Designing a minibinder against the ribonuclease P protein component of Thermoflavifilum

The target is the ribonuclease P protein component from Thermoflavifilum.

Target sequence: MPVRYTFKKAERLKKRRLIEQLFAQGRSFSHPPLRVYYSIHPVTDQHHVAYPAQVAFAVPGKYFRKATQRNRIKRLLREAYRLQKHELYDYLRQQGMALHWMIIYQGKEMPTFEEIQQKMQAVMLRMRQIQEK

Starting binder, 93 residues: MKAILKRYGNKIYILVPAAFGDEEVEYYLTFFYDLEDKEWTQIEPESDDPDEDVDEEELEEEFDYDKILEKIEKAVKDSKSFDEPVTIDIDLD

Modelled complex:
């Protein structure tokens, strides 16, 4: 059966308040070349039942001076995320948890999609092992 | 064009309201600067309309991101406090 690998606007971390809270109080880990900032908490509204995670993608500009380079990296991250998010969402729903996070590519060279896919998989697995506080 | 800067711990959150032509602000170009790593990071831009897809290539063709980021980095390196929101002018040619 066809699986729809969409990425809806409701899945984007875009509210200023949530991004600010992530920077002020969030936790982080590194799985090079990816760095992750995240905040995880119990579900408190119906939006998170349908969309248990909101994510933002970010690229440092120091090693990627051209807009096309940065946009390609973000597109690779979105594609890998879109293809792999469903097991994470099922986990979050089962645990009654909501996730706000930012995934940052901190490598110095343009990645391949295969590298991004592999590293995203590791990040997704680690996120399913994090306990709420 | 203006940038709004606010410090959160060791990070400075940066918003650049933007619009095509002389229209009202339609987009927020977003970044953060890590004060420990001394490095800025571009976050995906946001639209003021939650239903609109953001075409990042179109935004970067319209707005000179390299010049924006150069001016932001210089302002941050000039050792200003951003504990309160600060607005700076970004003059693009």
């Amino acid at each position: 059966m066809p699986v729809r690998y969409t990425f809806k606007k409701a899945e984007r971390l875009k509210k200023r308040r949530l991004i600010e809270q992530l920077f002020a109080q969030g936790r982080s880990f590194s799985h090079p070349p990816l760095r992750v900032y995240y905040s995880i908490h119990p579900v408190t509204d119906q939006h998170h039942v349908a969309y248990p995670a909101q994510v933002a993608f970010a690229v440092p500009g120091k090693y990627f001076r051209k807009a096309t380079q940065r946009n390609r990296i973000k597109r690779l991250l979105r594609e890998a995320y879109r293809l792999q998010k469903h097991e994470l969402y099922d986990y979050l729903r089962q645990q009654g948890m909501a996730l706000h996070w930012m995934i940052i590519y901190q490598g110095k060279e343009m990645p391949t999609f295969e590298e991004i896919q592999q590293k995203m998989q590791a990040v997704m697995l680690r996120m399913r092992q994090i306990q709420e506080k | 064009m203006k940038a709004i800067l606010k410090r959160y711990g060791n990070k400075i959150y940066i918003l650049v309201p933007a619009a095509f032509g002389d229209e009202e602000v339609e987009y927020y170009l977003t970044f953060f600067y890590d004060l420990e790593d001394k490095e800025w990071t571009q976050i995906e831009p946001e639209s003021d309309d939650p239903d609109e897809d953001v075409d990042e290539e179109e935004l970067e063709e319209e707005f000179d991101y390299d010049k924006i980021l150069e001016k932001i980095e210089k302002a941050v390196k000039d050792s200003k406090s951003f504990d309160e929101p600060v607005t700076i002018d970004i003059d693009l040619d």

Every structure and every binding outcome described here was computed by a prediction model, not measured at the bench.

The first variant carried Q42K/E44W. Q42, on the binder's fourth strand, paired backbone to backbone with target V59, and its side chain hydrogen-bonded to target R70 and K74. E44, in the loop just after that strand, paired with the backbone of F57 and formed a salt bridge with R78. The binder with Q42K/E44W was predicted to be a far weaker hit than the starting design, which stayed the best design so far. The model could not place the variant reliably, so no new contacts can be read. A likely reason is charge: K42 would bring a positive side chain toward two positive target residues, and W44 has no charge to offer R78.

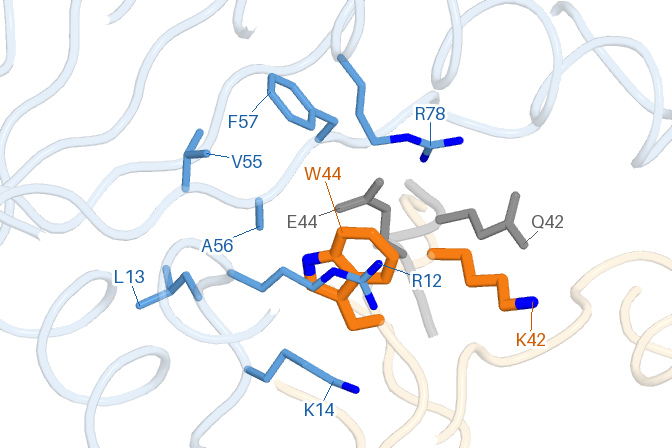
The E44W and Q42K substitutions in close-up, with the old side chains gray, the new ones orange and target residues including R12, K14, F57 and R78 blue. Each close-up shows one of several predicted models, with close polar atoms joined by dashes; the description keeps to bonds found in a majority of the models.

The next variant, K11M/E60M, was also built on the starting design. K11, on strand 2, packed against target F23 and Y37. E60, on the binder's first helix, packed against A67 and formed a salt bridge with R70. In terms of predicted binding, K11M/E60M was a step backward from the best design so far, which was kept. Again there was no reliable placement. Both substitutions removed a charge, but nothing here shows which of them mattered.

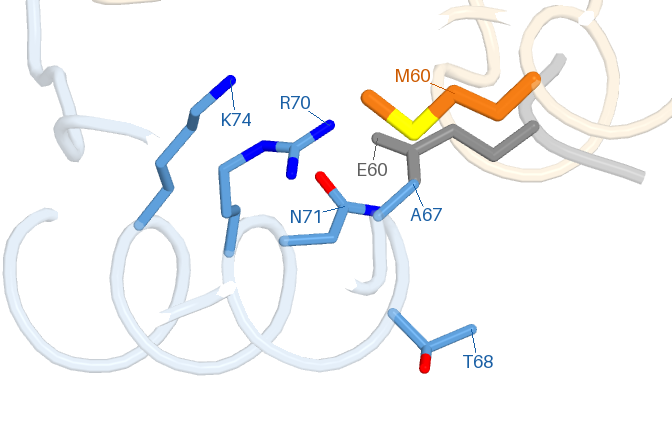
The E60M substitution in close-up, with target residues A67, T68, R70, N71 and K74.

T30R/Q42E came next. T30, on strand 3, had no steady contact with the target, while Q42 still held its backbone pairing with V59 and its hydrogen bonds to R70 and K74. The T30R/Q42E variant was scored as strongly beneficial, with far stronger predicted binding, and it became the best design so far. The R30 side chain now hydrogen-bonded to the backbone of target L13. E42 kept the pairing with V59 and formed salt bridges with R70 and K74. Nearby, binder E39 gained hydrogen bonds to the backbone of G61 and K62. The acid at 42 probably suits this positive patch better than a neutral amide, though the share owed to R30 cannot be separated.

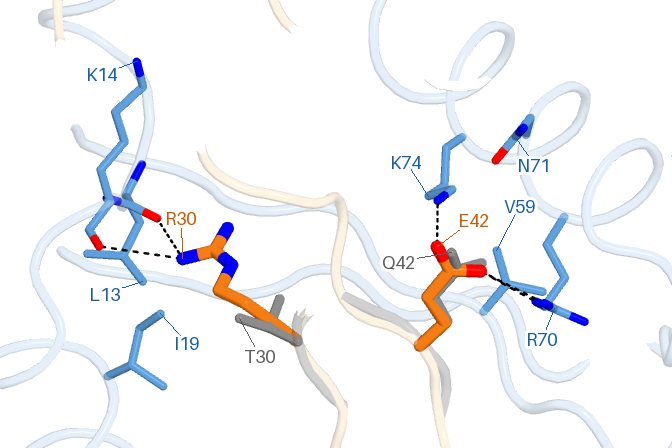
The Q42E and T30R substitutions in close-up, with target residues including L13, V59, R70 and K74.

L15I/E44Y was tried on that design. L15, on strand 2, packed against target R16, and E44 still paired with F57 and bridged to R78. The binder with L15I/E44Y was predicted to be a far weaker hit than the best design so far, which did not change. I15 still packed against R16. Y44 hydrogen-bonded to R12 and packed on K14, but lost both the backbone pairing with F57 and the salt bridge to R78. R30 also lost its hydrogen bond to L13. The losses around position 44 are the more visible change, so they may account for much of the drop.

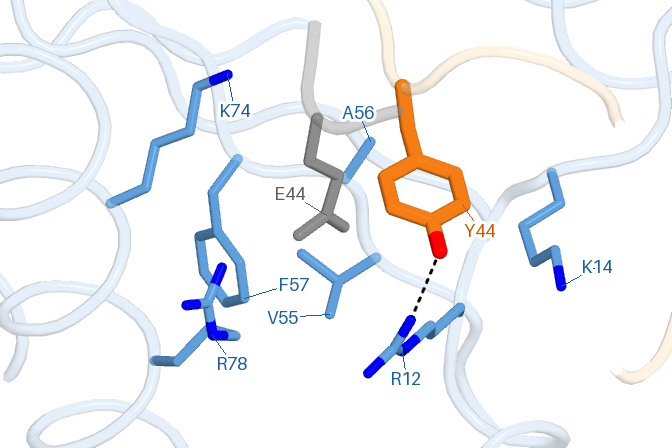
The E44Y substitution in close-up, with target residues including R12, K14, F57, K74 and R78.

Another variant combined Y13L, E44H and E56Y. Y13, on strand 2, packed on target I19 and F23. E44 held its contacts with F57 and R78, and E56, on helix 1, packed on N71 and bridged to K74 and R78. In terms of predicted binding, the trio was neither a gain nor a loss, and the best design so far was retained. L13 packed on E20 and F23. H44 kept the backbone pairing with F57 and hydrogen-bonded to K74, while Y56 packed on N71 and R75 and hydrogen-bonded to R75. These new polar contacts may have made up for the lost salt bridges.

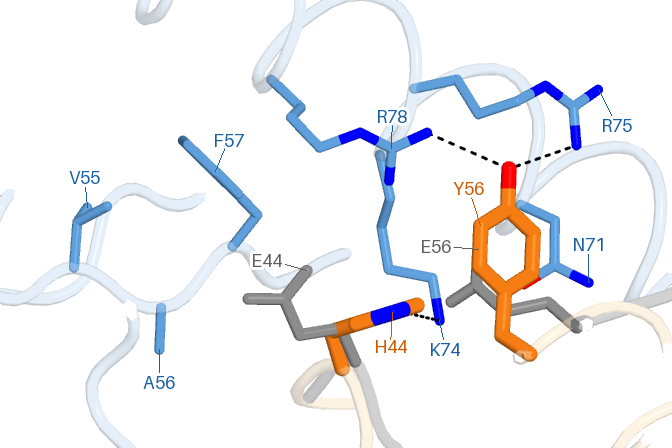
The E44H and E56Y substitutions in close-up, with target residues including F57, N71, K74, R75 and R78.

Y8F/G21P/T41S followed. Y8, on strand 1, packed on target E20, F23 and A24 and hydrogen-bonded to E20. G21, in a loop, made no steady contact, and T41, on strand 4, packed on A58, V59 and P60. The Y8F/G21P/T41S variant was scored as beneficial, with stronger predicted binding, and all three substitutions were carried forward. F8 kept the packing but gave up the hydrogen bond. P21 still made no steady contact, and S41 touched its neighbors only lightly. Elsewhere, binder D34 gained a hydrogen bond to Y37. Phenylalanine may suit the nonpolar F23 and A24, but the three effects were never separated.

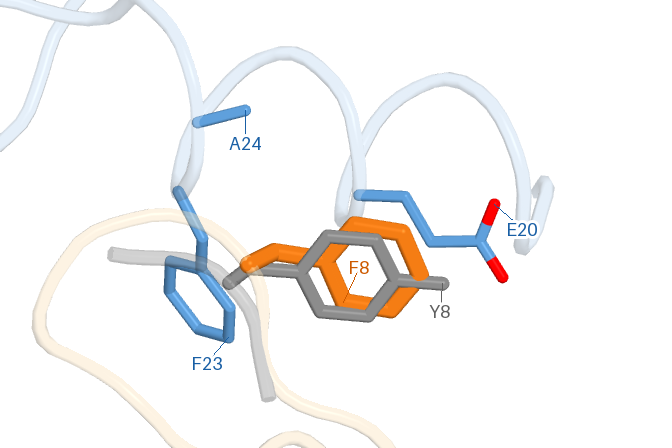
The Y8F substitution in close-up, with target residues E20, F23 and A24.

The variant after that carried D51N/E60I. D51, in a loop, had only slight contact with target K9. E60 packed on A67 and, in this design, hydrogen-bonded to N71. The binder with D51N/E60I was predicted to be a stronger hit than the best design so far and took its place. N51 remained at the fringe near K9, while I60 packed on A67, T68 and N71, and binder Y65 also came to rest on A67. A nonpolar side chain probably suits A67 better than a charged one, and the larger contact change at 60 makes it the likelier contributor.

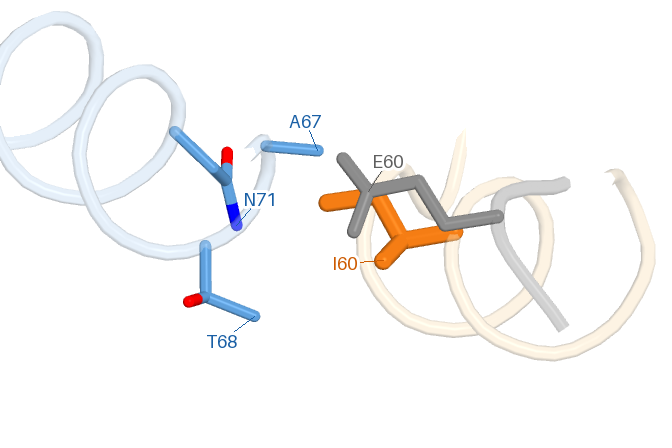
The E60I substitution in close-up, with target residues A67, T68 and N71.

Y13I/E42D/E46W altered three contact positions together. Y13 packed on target R16, I19, E20 and F23. E42 paired with V59 and bridged to R70 and K74, and E46, in the loop after strand 4, bridged to R12 and K14. In terms of predicted binding, this variant was a large step backward, and the best design so far stood. The model gave no trustworthy placement. Losing the negative charge opposite R12 and K14 may have hurt, but the shorter acid at 42 and the lost aromatic ring at 13 are equally open to suspicion.

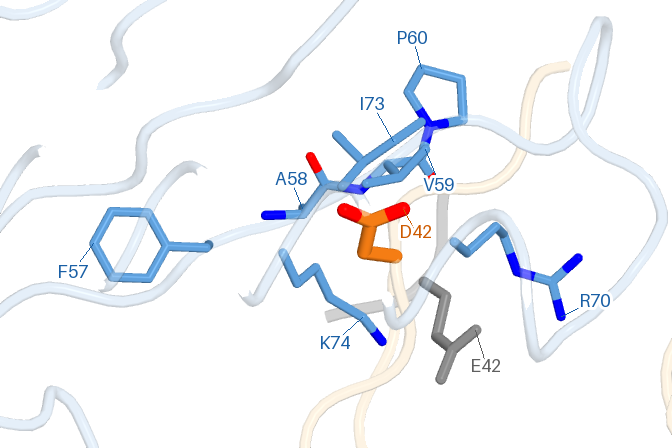
The E42D substitution in close-up, with the variant laid onto the earlier design's pose and target residues including V59, R70 and K74.

P45E/D49E changed two loop positions. P45 lay at the edge of contact with target K74, and the backbone of D49 hydrogen-bonded to K9. The P45E/D49E variant was scored as detrimental, with weaker predicted binding, and was not carried forward. E45 did form a salt bridge with K74, but binder E56 lost its own bridge to K74 and turned to R78 instead. E49 kept only a slight contact with K9, without the hydrogen bond. The new charge pair apparently replaced an existing one more than it added to the total.

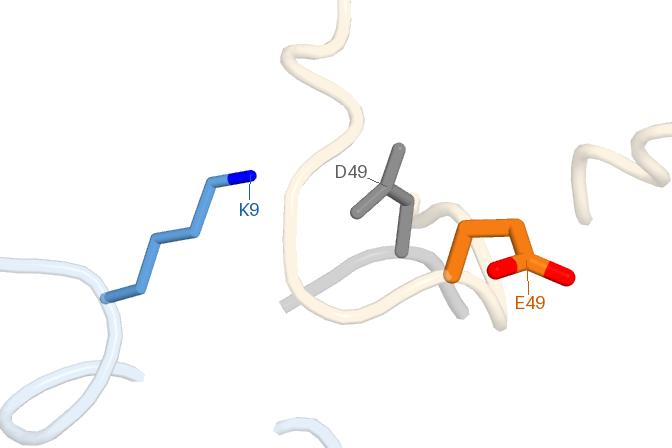
The D49E substitution in close-up, with target residue K9.

V54N/I60Y was next. V54, in the loop before helix 1, lightly met target R12, and I60 packed on A67, T68 and N71. The binder with V54N/I60Y was predicted to be a weaker hit than the best design so far, which stayed in place. N54 met R12 as lightly as before. Y60 packed on A67 and N71 and hydrogen-bonded to K74, but lost T68, and Y65 lost its contact with A67. The larger, more polar tyrosine may fit this small nonpolar spot less well than isoleucine.

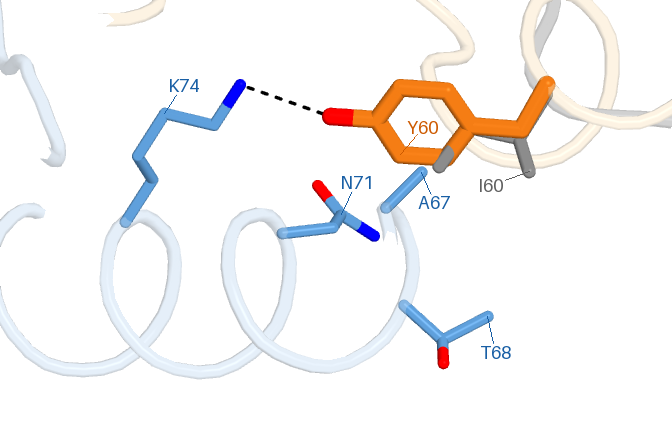
The I60Y substitution in close-up, with target residues A67, T68, N71 and K74.

Another trio was E39Q/E46Q/Y65Q. E39, on strand 4, packed on target P60 and K62, and its side chain hydrogen-bonded to the backbone of K62. E46 bridged to R12 and K14, and Y65, on helix 2, packed on A67. In terms of predicted binding, this was a large step backward, and none of it was kept. Q39 had only slight contact with P60 and K62, Q46 packed on K14 without any salt bridge, and Q65 made no steady contact. Losing the charge at 46 beside two basic residues is a plausible cause, though all three positions lost something.

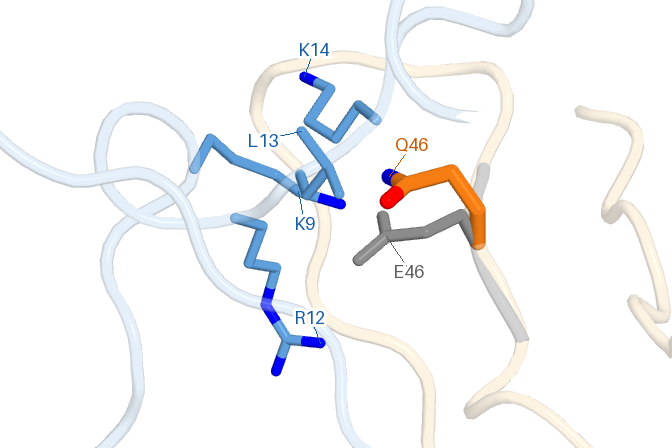
The E46Q substitution in close-up, with target residues K9, R12, L13 and K14.

Y13L/E52V/E57D came next. Y13 packed on target R16, I19, E20 and F23. E52 hydrogen-bonded to K9 through its backbone, and E57, on helix 1, lay at the margin near N71 and R75. The Y13L/E52V/E57D variant was scored as inconsequential, its predicted binding about equal, and the best design so far was left as it was. L13 still packed on I19 and F23, V52 kept the backbone hydrogen bond, and D57 gained a hydrogen bond to N71 and a salt bridge with R75. The bond at 52 comes from the backbone, which probably explains why losing that side chain's charge cost little.

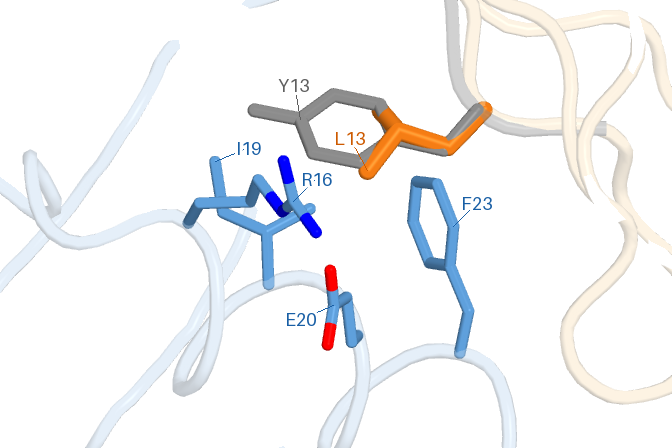
The Y13L substitution in close-up, with target residues R16, I19, E20 and F23.

L15Y/V54A was then tested. L15 packed on target R16, and V54 had slight contact with R12. The binder with L15Y/V54A was predicted to be a far weaker hit than the best design so far, which was retained. The model settled on no dependable placement, and the modest contacts at these positions do not explain so large a drop.

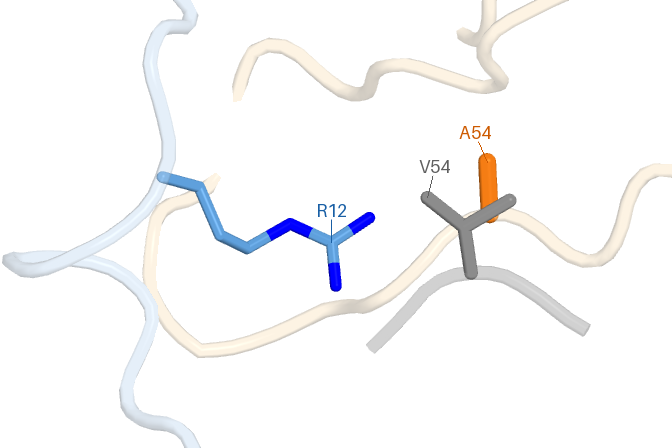
The V54A substitution in close-up, with the variant laid onto the earlier design's pose and target residue R12.

F8L/Y13N/E42L reached three strands. F8 packed on target E20, F23 and A24; Y13 packed on R16, I19, E20 and F23; E42 paired with V59 and bridged to R70 and K74. In terms of predicted binding, the variant was a large step backward and was set aside. L8 touched the same residues as F8, but N13 kept only F23. L42 held the backbone pairing with V59 and lost both salt bridges, and E39 lost its contacts with K62. The missing charge at 42 is a likely contributor, with the small polar residue at 13 another.

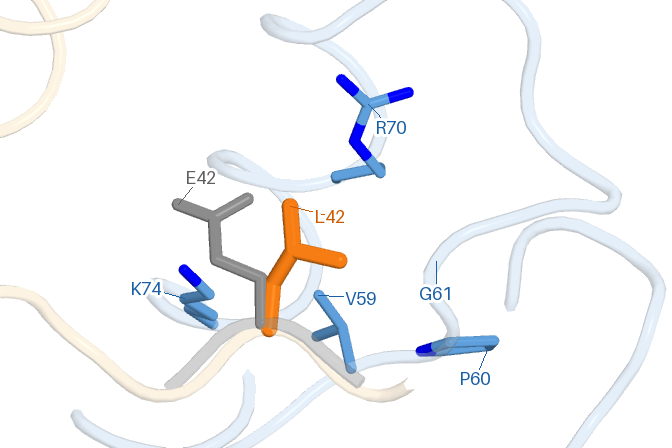
The E42L substitution in close-up, with target residues V59, P60, G61, R70 and K74.

D49K/P50F returned to the loop near target K9. The backbone of D49 hydrogen-bonded to K9, and P50 had slight contact with it. The D49K/P50F variant was scored as inconsequential, with predicted binding about the same, and the best design so far was unchanged. K49 kept the hydrogen bond, and F50 touched K9 as lightly as P50 had. Because the backbone makes this bond, the side chain's charge probably matters less here.

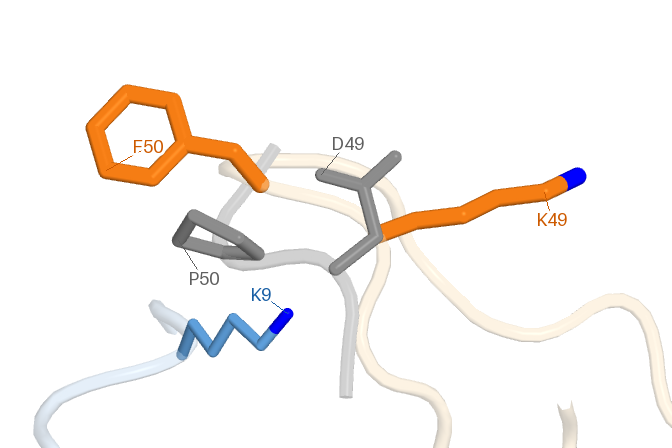
The D49K and P50F substitutions in close-up, with target residue K9.

F8Y/Y13L came next. F8 packed on target E20, F23 and A24, and Y13 on R16, I19, E20 and F23. The binder with F8Y/Y13L was predicted to be a far weaker hit than the best design so far, which held its place. Y8 hydrogen-bonded to E20 but no longer packed on F23 or A24, and L13 had only slight contact with R16 and E20. The loss of nonpolar packing is the probable reason. Y13L had been tolerated in two earlier combinations, which casts more suspicion on F8Y without proving it.

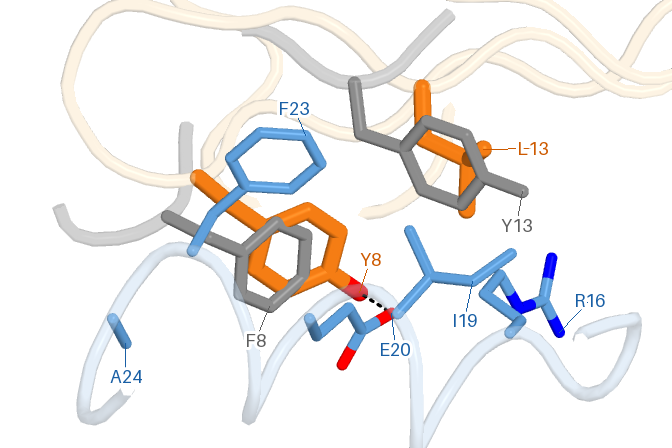
The Y13L and F8Y substitutions in close-up, with target residues R16, I19, E20, F23 and A24.

F8M/W40E was tried as well. F8 held its packing on target E20, F23 and A24. W40, on strand 4, paired backbone to backbone with G61 and packed on G61 and R70. In terms of predicted binding, F8M/W40E was a large step backward, and the best design so far remained. No placement was reliable. Both substitutions removed an aromatic ring that had packed on the target, which may be why, but their effects cannot be told apart.

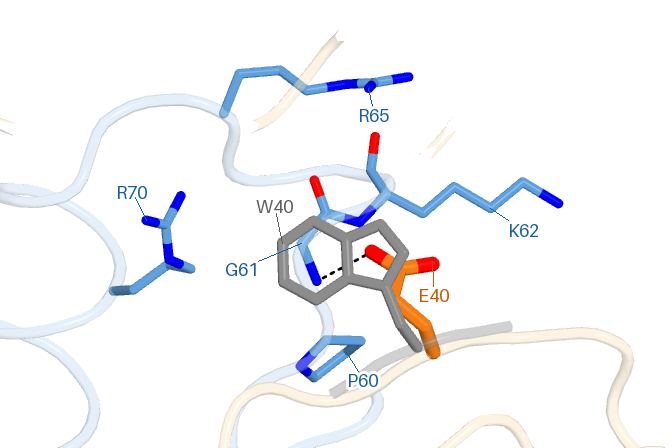
The W40E substitution in close-up, with target residues P60, G61, K62, R65 and R70.

K11W/W40Q changed strands 2 and 4. K11 packed on target F23 and Y37, and W40 paired with G61 and packed on G61 and R70. The K11W/W40Q variant was scored as strongly detrimental, with far weaker predicted binding, and was not adopted. W11 packed only on Y37, and Q40 kept the backbone pairing but lost the packing. The whole binder shifted on the target, and R30 lost its hydrogen bond to L13. Losing the broad aromatic surface at 40 may have contributed.

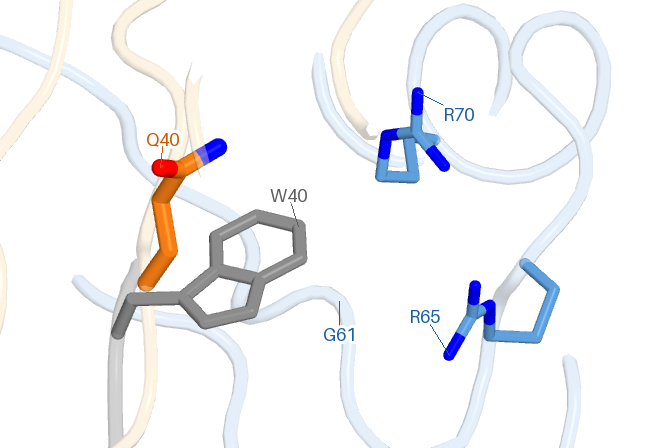
The W40Q substitution in close-up, with target residues G61, R65 and R70.

D34R/D37S/E42K was also made on the best design so far. D34, on strand 3, hydrogen-bonded to target Y37; D37, in the following loop, lightly met Q106; and E42 paired with V59 and bridged to R70 and K74. The binder with D34R/D37S/E42K was predicted to be a far weaker hit than the best design so far, which was kept. No dependable placement emerged. K42 would again set a positive charge against R70 and K74, and that repulsion is a likely part of the loss.

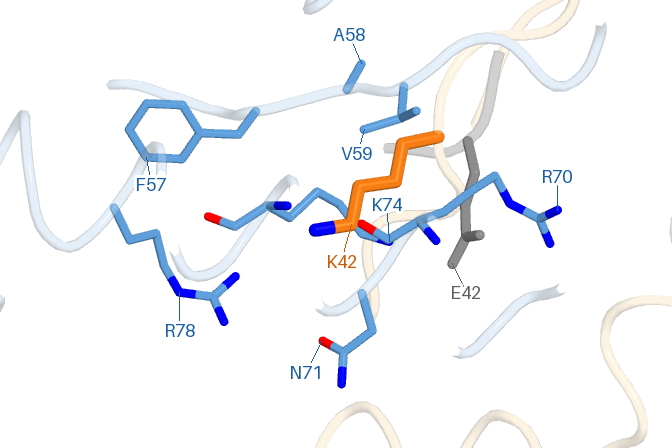
The E42K substitution in close-up, with the variant laid onto the earlier design's pose and target residues including V59, R70, K74 and R78.

The best design overall was therefore the one carrying Y8F, G21P, T30R, T41S, Q42E, D51N and E60I, predicted to bind far more strongly than the starting design.

Final binder sequence: MKAILKRFGNKIYILVPAAFPDEEVEYYLRFFYDLEDKEWSEIEPESDDPNEDVDEEELIEEFDYDKILEKIEKAVKDSKSFDEPVTIDIDLD

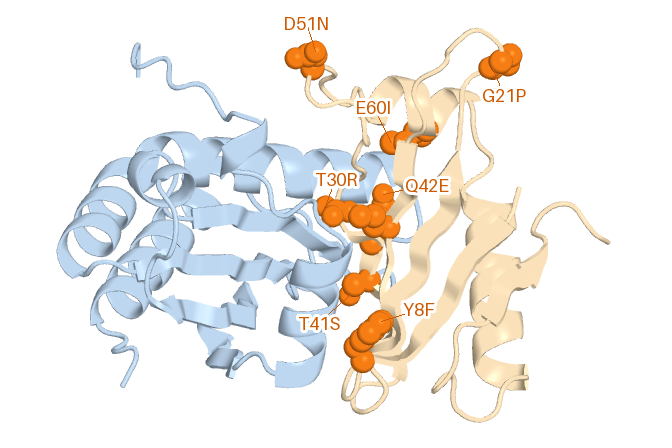
The whole final complex, with the target pale blue, the binder pale orange and the side chains that differ from the start shown as orange spheres.

The predictions favor a binder that answers this target's basic surface with acids and its small nonpolar patches with nonpolar side chains. Position 42 is the clearest case. Glutamate there, facing target R70 and K74, came with a large gain, while lysine, leucine and the shorter aspartate all appeared in much weaker variants, always with other substitutions. Glutamate at 46, facing R12 and K14, also looks worth keeping. At 44, the backbone pairing with F57 seems important: histidine kept it and was tolerated, while tyrosine lost it.

On the nonpolar side, phenylalanine at 8 is favored against F23 and A24, and isoleucine at 60 against A67 and T68. Methionine and tyrosine at 60 appeared in weaker variants, though each had a partner. Position 13 accepted leucine twice, but isoleucine and asparagine appeared only in much weaker combinations. Tryptophan at 40 and lysine at 11 are best left alone, as is leucine at 15, although the contacts do not explain why at 15. Arginine at 30 is worth keeping for its hydrogen bond to the backbone of L13.

Near K9, the backbone contacts at 49 and 52 appear to matter more than the side chains' charge. What to avoid, on these predictions, is positive charge facing R70 and K74, loss of the acids near R12 and K14, and polar replacements where the binder packs on nonpolar residues.